Student: The target is a thiosulfate sulfurtransferase from Robiginitomaculum sp., possibly just one domain of it: MLCLQFRHDMKSRHVNVYEAQELLKTTPDMVVLDLRTADEFEMFYIVDAVNLDCESEFFERRINQLDRDVPYLIHCHSGGRSIKVLELFKEHGFKNITHMDGGLREWMHTELPLISNWSI

The starting binder is a nanobody: EVQLVESGGGLVQAGGSLGLSCSASGLTVRNYFMGWYRQAPGKQREFVARISTSGLIRYADTVKGRFTISRDNAKNTVYLQMNSLKPEDTAVYYCSSLSRTADQYWGQGTLVTVSS

Co-folded model of the target and the binder:
């Protein structure tokens, strides 16, 4: 039972960029949590993303202030940073965390919506 | 320093209408994701509606077509117009705000009771 529960949870918590787009359409309260640095975020970001740098020394304190019942879609640039903190979210009682594999890098290779503040 | 104050709750008969207000101080509603959540007795809090900083509006499937969220930036107030009310809409309704940097705030709630 525990192994089946664990495998199901792991499978349901990872999506590619197209699955993420569909999930955002069907989950109206989902919040996109961009775990890159503030400088990276200012250049490009997914529409309505919220930025919280997962390499900040304040990261764990900051996630403790977030609502545990809200579904979050987490990502970074390529997935490397965001995958490292996935277990931290689970340990802090977050009930609905989905990781977007491939991050913003894969998103940028699509025609999906993106905000750009950089002209060069 | 941030305060969200809900008002407009009360008793209403099924099929009726009620408008809720959320007056904000210490933040500018235009710059925040503003939303409504509700919690019925013995149940988990559930999403109702949200208006994003870009102006994108989202509703829970259970209220879509009956409820309307809106924002008055001049009054720094967010509204929830509730029409065609059902007994299942009975709950404490909470205003919420979320900044682009994940600062989250909640109001104290206003009770809505829908009688049959």
């Amino acid at each position: 039972m525990l192994c089946l529960q664990f495998r199901h949870d792991m499978k349901s918590r990872h999506v590619n960029v197209y699955e993420a787009q569909e999930l955002l359409k069907t989950t109206p309260d989902m919040v996109v949590l961009d775990l890159r640095t503030a400088d990276e975020f200012e250049m490009f970001y997914i529409v309505d993303a919220v930025n919280l740098d997962c390499e900040s020394e304040f990261f764990e304190r900051r996630i403790n202030q977030l609502d545990r019942d809200v579904p979050y879609l987490i990502h970074c640039h390529s997935g490397g940073r965001s995958i490292k903190v996935l277990e931290l979210f689970k340990e802090h009682g977050f009930k609905n965390i989905t990781h977007m594999d491939g991050g913003l890098r894969e998103w940028m290779h699509t025609e999906l919506p993106l905000i750009s503040n950089w002209s060069i | 320093e941030v305060q969200l104050v809900e008002s407009g709750g009360g008793l209403v008969q099924a099929g009726g209408s009620l408008g809720l207000s959320c007056s904000a101080s210490g933040l500018t509603v235009r710059n925040y994701f503003m939303g409504w959540y509700r919690q019925a007795p013995g149940k988990q809090r559930e999403f109702v509606a949200r208006i994003s900083t870009s102006g994108l509006i989202r509703y829970a499937d259970t209220v879509k077509g009956r409820f309307t969220i809106s924002r008055d930036n001049a009054k720094n107030t967010v509204y929830l117009q509730m029409n065609s009310l059902k007994p299942e809409d009975t709950a404490v309704y909470y205003c919420s705000s979320l900044s682009r940097t994940a600062d989250q705030y909640w109001g104290q709630g206003t009770l809505v009771t829908v009688s049959s």

Where do they meet?

Tutor: All structures and outcomes here are computed, and none is measured. Numbering is sequential along each chain, with no antibody scheme. The site spans the target's loop around P28, D29 and M30, the stretch from Y45 to L52, and a helix and loop from R62 to V70, with V31 and F41 alongside. The binder's CDR2 faces target P28 and D48, while CDR3 runs past target N51 and R62. Binder F33 and L98 rest against target V50, binder F47 lies on target P28 and D29, and binder R45 forms a salt bridge with target D67. Each step edits the working design, the best binder so far, and is compared with it.

Student: Does L56->F make a better or a worse binder?

Tutor: A worse one, by prediction. Leucine at this CDR2 position only grazes target D48, and phenylalanine only grazes D48 and P28. The ring seems to add bulk without finding a surface to rest on.

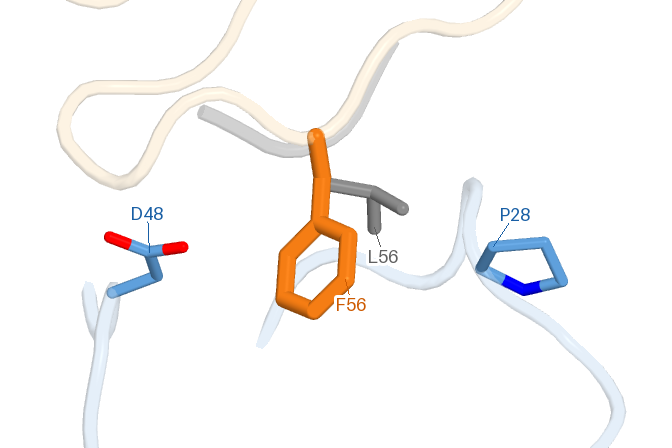
L56->F near target P28 and D48, with the old binder laid onto the new pose, the old side chain gray, the new one orange and target residues blue. Dashes in these pictures mark polar contacts in a single prediction; the text goes by what most predictions agree on, which may be fewer bonds.

Student: Is T101->N, in CDR3, affinity-enhancing, affinity-reducing or neutral?

Tutor: Affinity-reducing, in the model. Both residues make a backbone hydrogen bond with target R62, so the contacts don't explain the drop. Threonine's branched side chain may hold the loop's shape better.

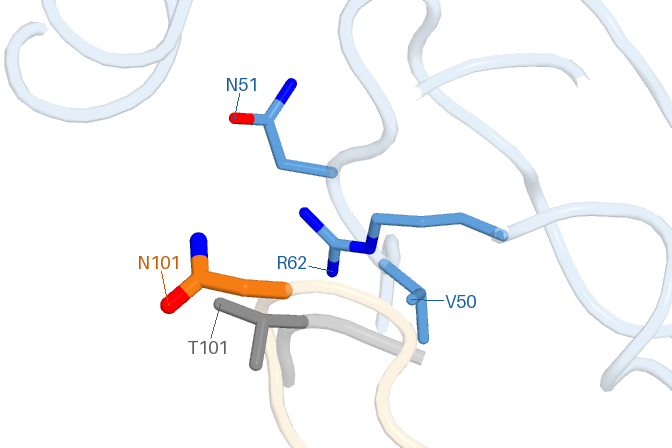
T101->N beside target V50, N51 and R62.

Student: Does R50->G/R58->K bind more tightly or more loosely?

Tutor: Far more loosely, the prediction says, and no reliable binding arrangement emerges. In CDR2, R50 donates hydrogen bonds to the backbone of target P28, D29 and M30, while R58 lies against P28. Glycine has no side chain to reach that loop, but this step cannot separate the two edits.

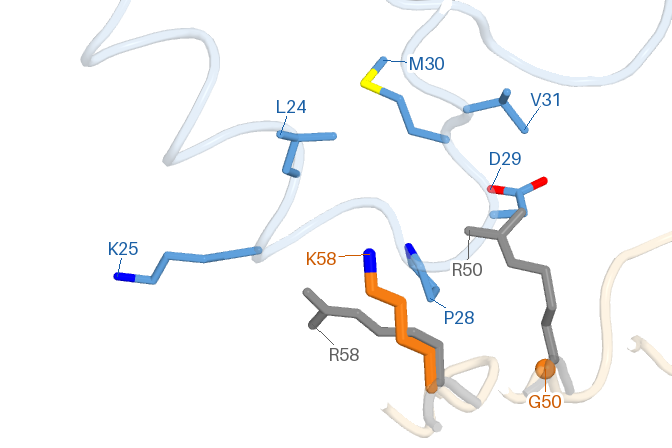
R50->G/R58->K near target L24, K25, P28, D29, M30 and V31.

Student: Which direction does binding move with R100->I/A102->Y?

Tutor: Steeply downward in the prediction, with the binder's placement left uncertain. In CDR3, R100 hydrogen-bonds to target Y45 and pairs backbone to backbone with target N51. A102 sits lightly among target V50, N51, R62 and L66. Losing the arginine, crowding in a tyrosine, or both could be responsible.

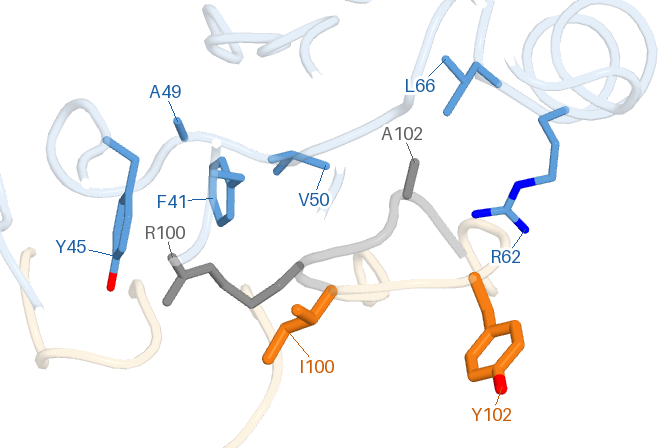
R100->I/A102->Y, laid onto the earlier design's pose, with target F41, Y45, A49, V50, R62 and L66.

Student: Is the binder better or worse with S52->H?

Tutor: It is predicted to be worse. This CDR2 serine sits against target D48 and hydrogen-bonds to it, and histidine does the same. The contacts give no clear reason, though the ring may be too large here.

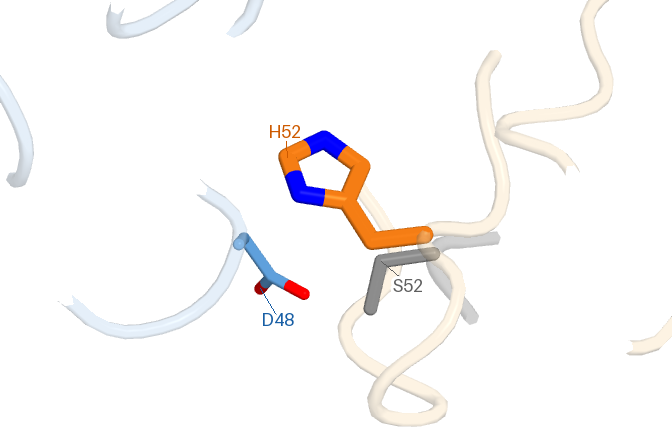
S52->H beside target D48.

Student: How would you classify R50->A?

Tutor: As strongly affinity-reducing in the model, which finds no dependable pose. This edit isolates R50. Arginine's long, positive side chain suits the backbone carbonyls of the target's P28 loop and the nearby acidic D29, and a methyl group presumably replaces none of that.

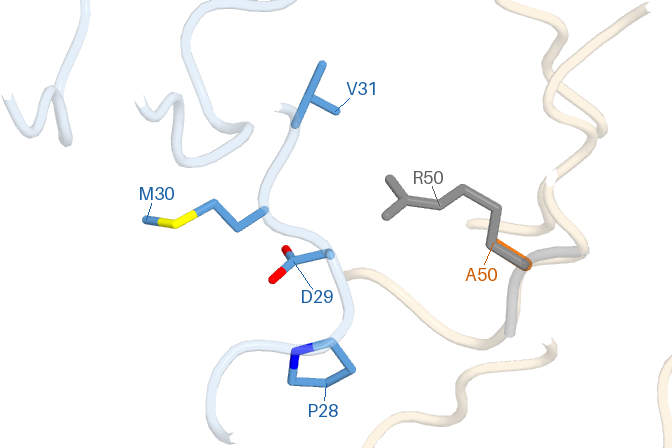
R50->A facing target P28, D29, M30 and V31.

Student: Is binding tighter or looser with R100->A?

Tutor: Much looser, as computed, and the complex has no trustworthy geometry. Alanine could in principle keep the backbone pairing with target N51, so I infer that the arginine side chain, which reaches target Y45, matters in its own right.

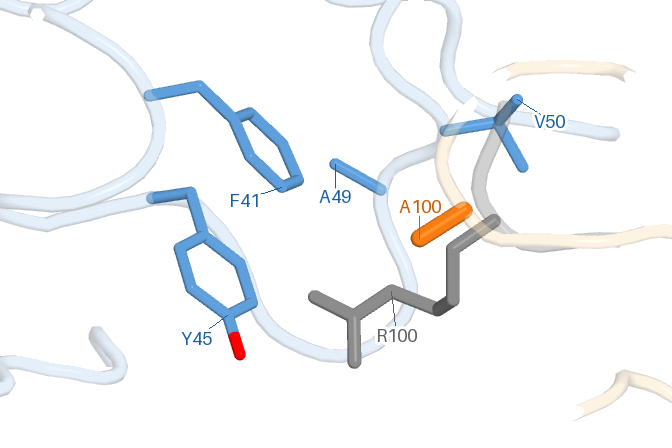
R100->A near target F41, Y45, A49 and V50.

Student: Which way does S54->Y move binding?

Tutor: Downward, by prediction. This CDR2 serine hydrogen-bonds to target D48. Tyrosine instead bonds to target Y45 and leans on target I115, while binder R50 loses its contacts with target D29. The new contacts apparently don't repay the disturbance to CDR2.

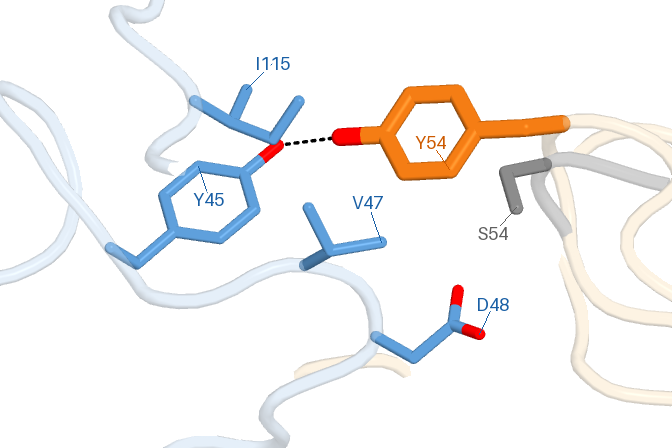
S54->Y among target Y45, V47, D48 and I115.

Student: Does R58->N/Q104->S give a better or a worse binder?

Tutor: A better one, in the model, and it becomes the working design. N58 lies against target P28 as arginine does. In CDR3, Q104's hydrogen bond to the backbone of target D67 gives way to a faint contact between S104 and target Q65. Those contacts don't explain the gain, and neither edit can take the credit alone.

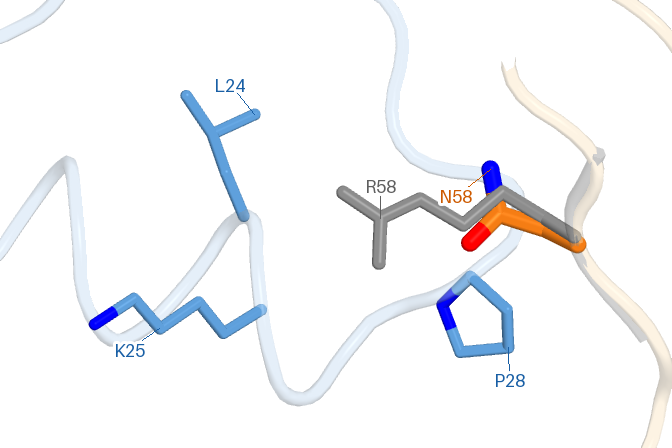
The R58->N edit near target L24, K25 and P28.

Student: Is A102->S enhancing, reducing or neutral?

Tutor: Strongly reducing for predicted affinity, with no convincing pose. In the working design, A102's methyl group nestles against target L52. A hydroxyl there would probably pay the cost of shedding water in a greasy spot.

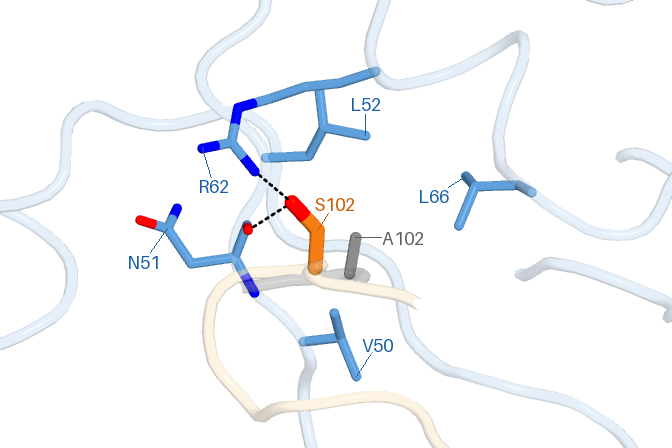
A102->S among target V50, N51, L52, R62 and L66.

Student: Does A102->L bind more tightly or more loosely?

Tutor: Far more loosely, by prediction, and again the binder cannot be placed reliably. Leucine is nonpolar like alanine but much larger. Together with the serine result, this suggests that the space beside target L52 takes only something both small and nonpolar.

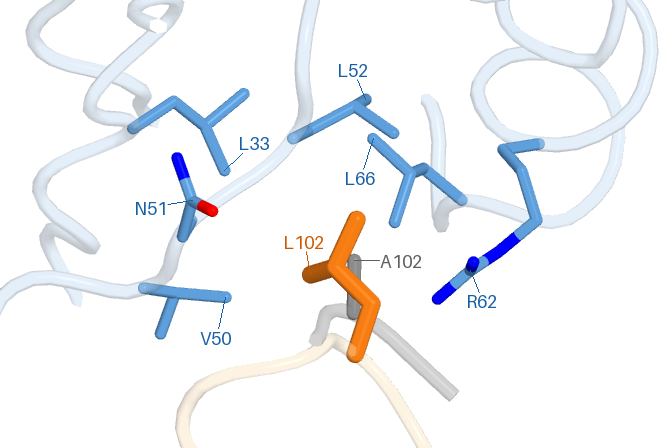
A102->L among target L33, V50, N51, L52, R62 and L66.

Student: Where does binding go with R50->M?

Tutor: Down, in the model. Methionine is long but cannot make arginine's hydrogen bonds to the target loop, and it merely brushes target P28. Binder N58 picks up a bond to P28's backbone. That may soften the loss compared with alanine, although the alanine variant has no N58.

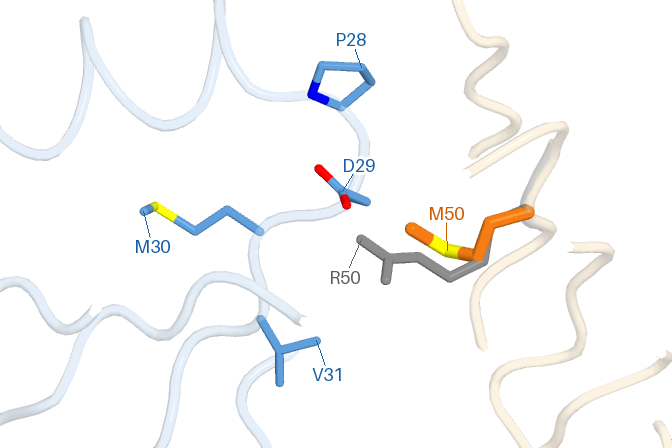
R50->M facing target P28, D29, M30 and V31.

Student: Better or worse with R100->P?

Tutor: Far worse, as predicted, with no settled binding mode. R100 now rests against target Y45 as well as bonding to it. Proline removes that side chain and also lacks a backbone NH, which likely spoils the pairing with target N51.

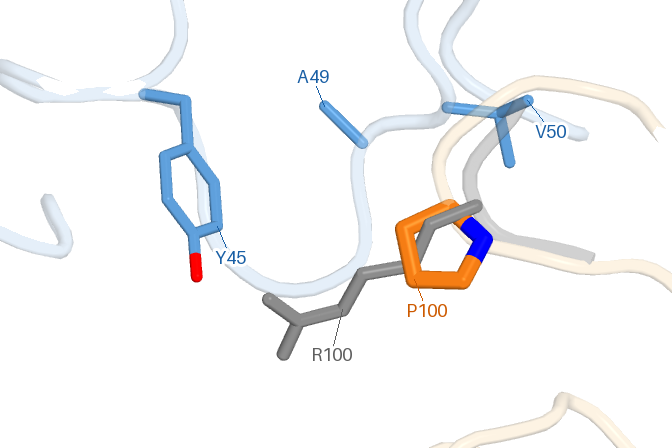
R100->P near target Y45, A49 and V50.

Student: Which class does Y59->A fall into?

Tutor: Affinity-reducing, by prediction. Both residues have only marginal contact with target P28, so the interface offers no explanation. This CDR2 tyrosine may support the nanobody's own fold.

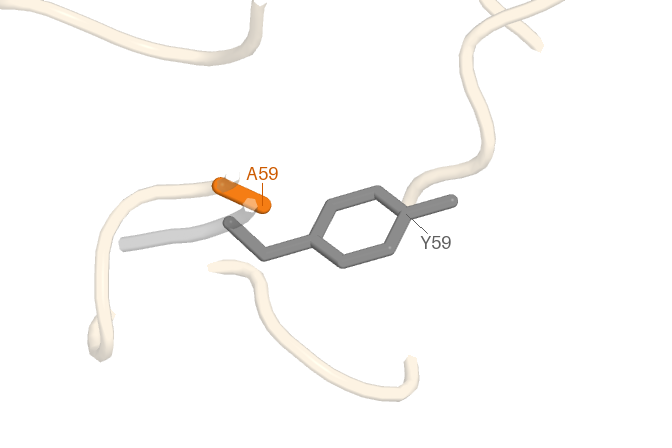
Y59->A, with no target residue close enough to be drawn.

Student: Does D103->W tighten or loosen binding?

Tutor: It is expected to loosen it. In CDR3, D103 forms a salt bridge with target R62. Tryptophan lies against target R62 and Q65 instead, and that broader contact seems a poor trade for the charge pairing.

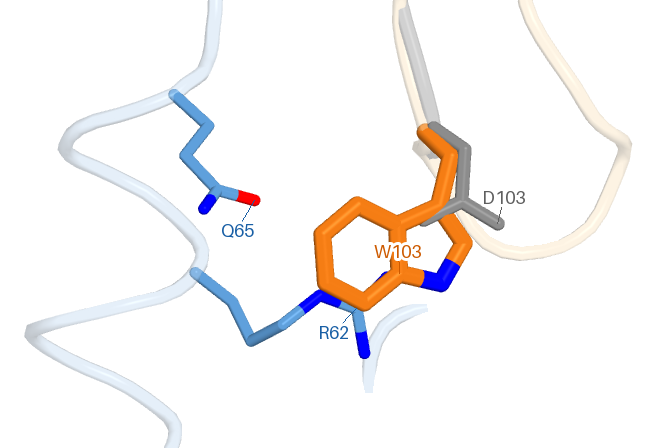
D103->W beside target R62 and Q65.

Student: Which direction does binding take with S52->A?

Tutor: Predicted binding stays about flat, so the working design keeps serine. Alanine loses the hydrogen bond to target D48 but still sits against it. Since histidine keeps that bond and fares worse, fit seems to matter more here than the bond.

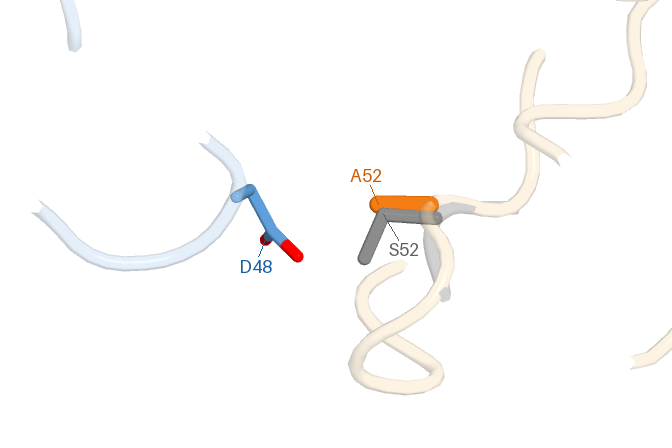
S52->A beside target D48.

Student: Does T53->I make the binder better or worse?

Tutor: Better, in the prediction, and it joins the working design. Either residue at this CDR2 position only skims target D48. The new contact is elsewhere, with binder R100 settling against target F41. The effect may be indirect, through a small shift in how the loops sit.

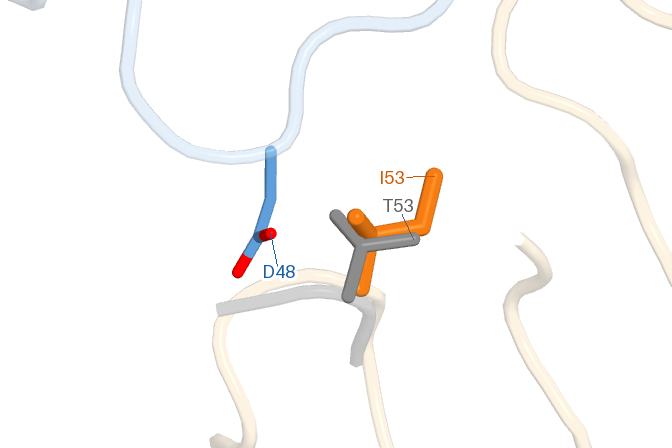
T53->I near target D48.

Student: And how does L56->V classify?

Tutor: As roughly neutral for computed affinity, so leucine stays. Valine, like leucine, hardly reaches target D48. Binder R100 loses its hydrogen bond to target Y45 at no evident cost, which suggests that this bond is not the main reason arginine matters there.

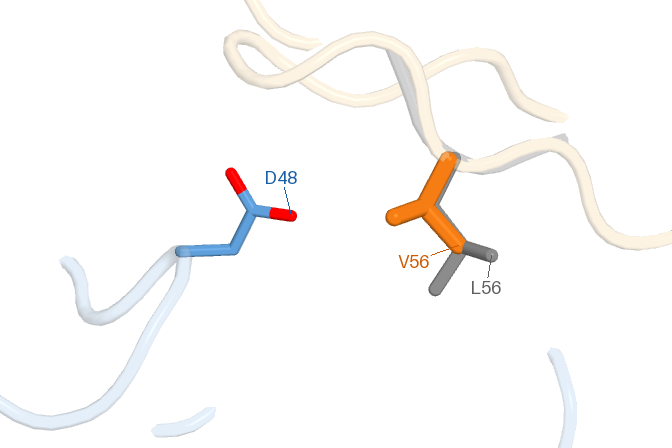
L56->V near target D48.

Student: Does S52->T bind more tightly or more loosely?

Tutor: More tightly, by prediction, and the edit is kept. Threonine holds serine's hydrogen bond and close contact with target D48. Meanwhile binder R50 loses its bond to the backbone of target D29, and R100 its bond to target Y45, so the contacts don't account for the gain. The extra methyl may improve the fit without histidine's bulk.

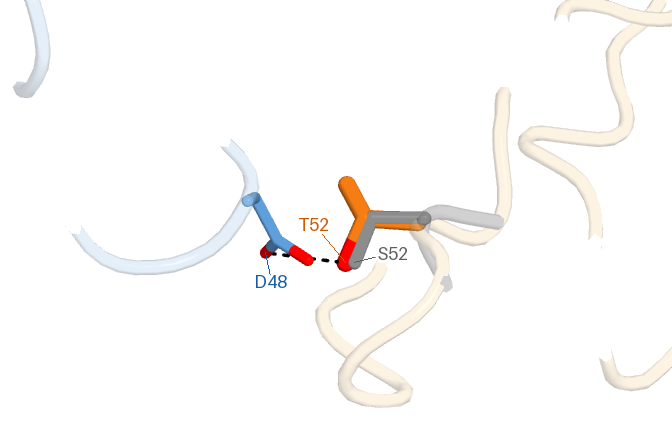
S52->T beside target D48.

Student: Which design is best overall?

Tutor: The one carrying S52->T/T53->I/R58->N/Q104->S. It is predicted to be far better than the start, with a confidently modelled interface: EVQLVESGGGLVQAGGSLGLSCSASGLTVRNYFMGWYRQAPGKQREFVARITISGLINYADTVKGRFTISRDNAKNTVYLQMNSLKPEDTAVYYCSSLSRTADSYWGQGTLVTVSS

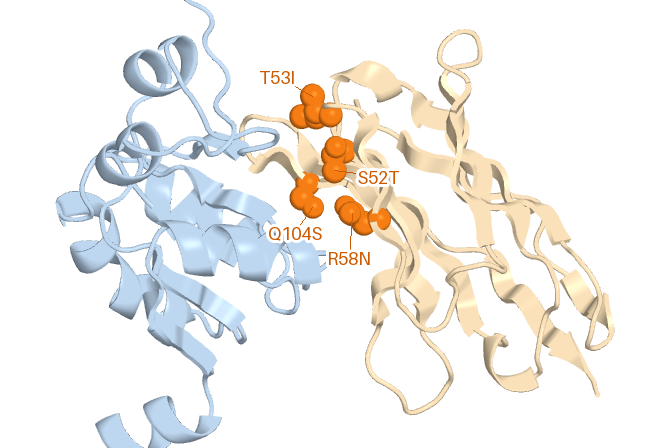
The whole final complex, with the target pale blue, the binder pale orange and the side chains that differ from the start as orange spheres.

Student: What does this target want from a binder?

Tutor: The predictions favor arginine at binder position 50, bonding to the backbone of target P28 and M30. They favor arginine at binder 100 too, lying against target F41 and Y45 while its backbone pairs with target N51. Binder 102 does best as alanine against target L52, and binder 103 as aspartate opposite target R62, with binder T101 retained nearby.

Around target D48, they favor compact hydroxyl side chains, threonine at binder 52 and serine at 54, with I53 between them contributing a backbone hydrogen bond. Binder N58 and S104 are favored as a pair. Binder F33, F47 and L98 supply nonpolar contact and R45 a salt bridge, though no step tests them.

The predictions argue against replacing R50 or R100, putting anything polar or larger at binder 102, and stripping binder Y59. They also disfavor the rings tried at binder 52, 54, 56 and 103, even where those add contacts.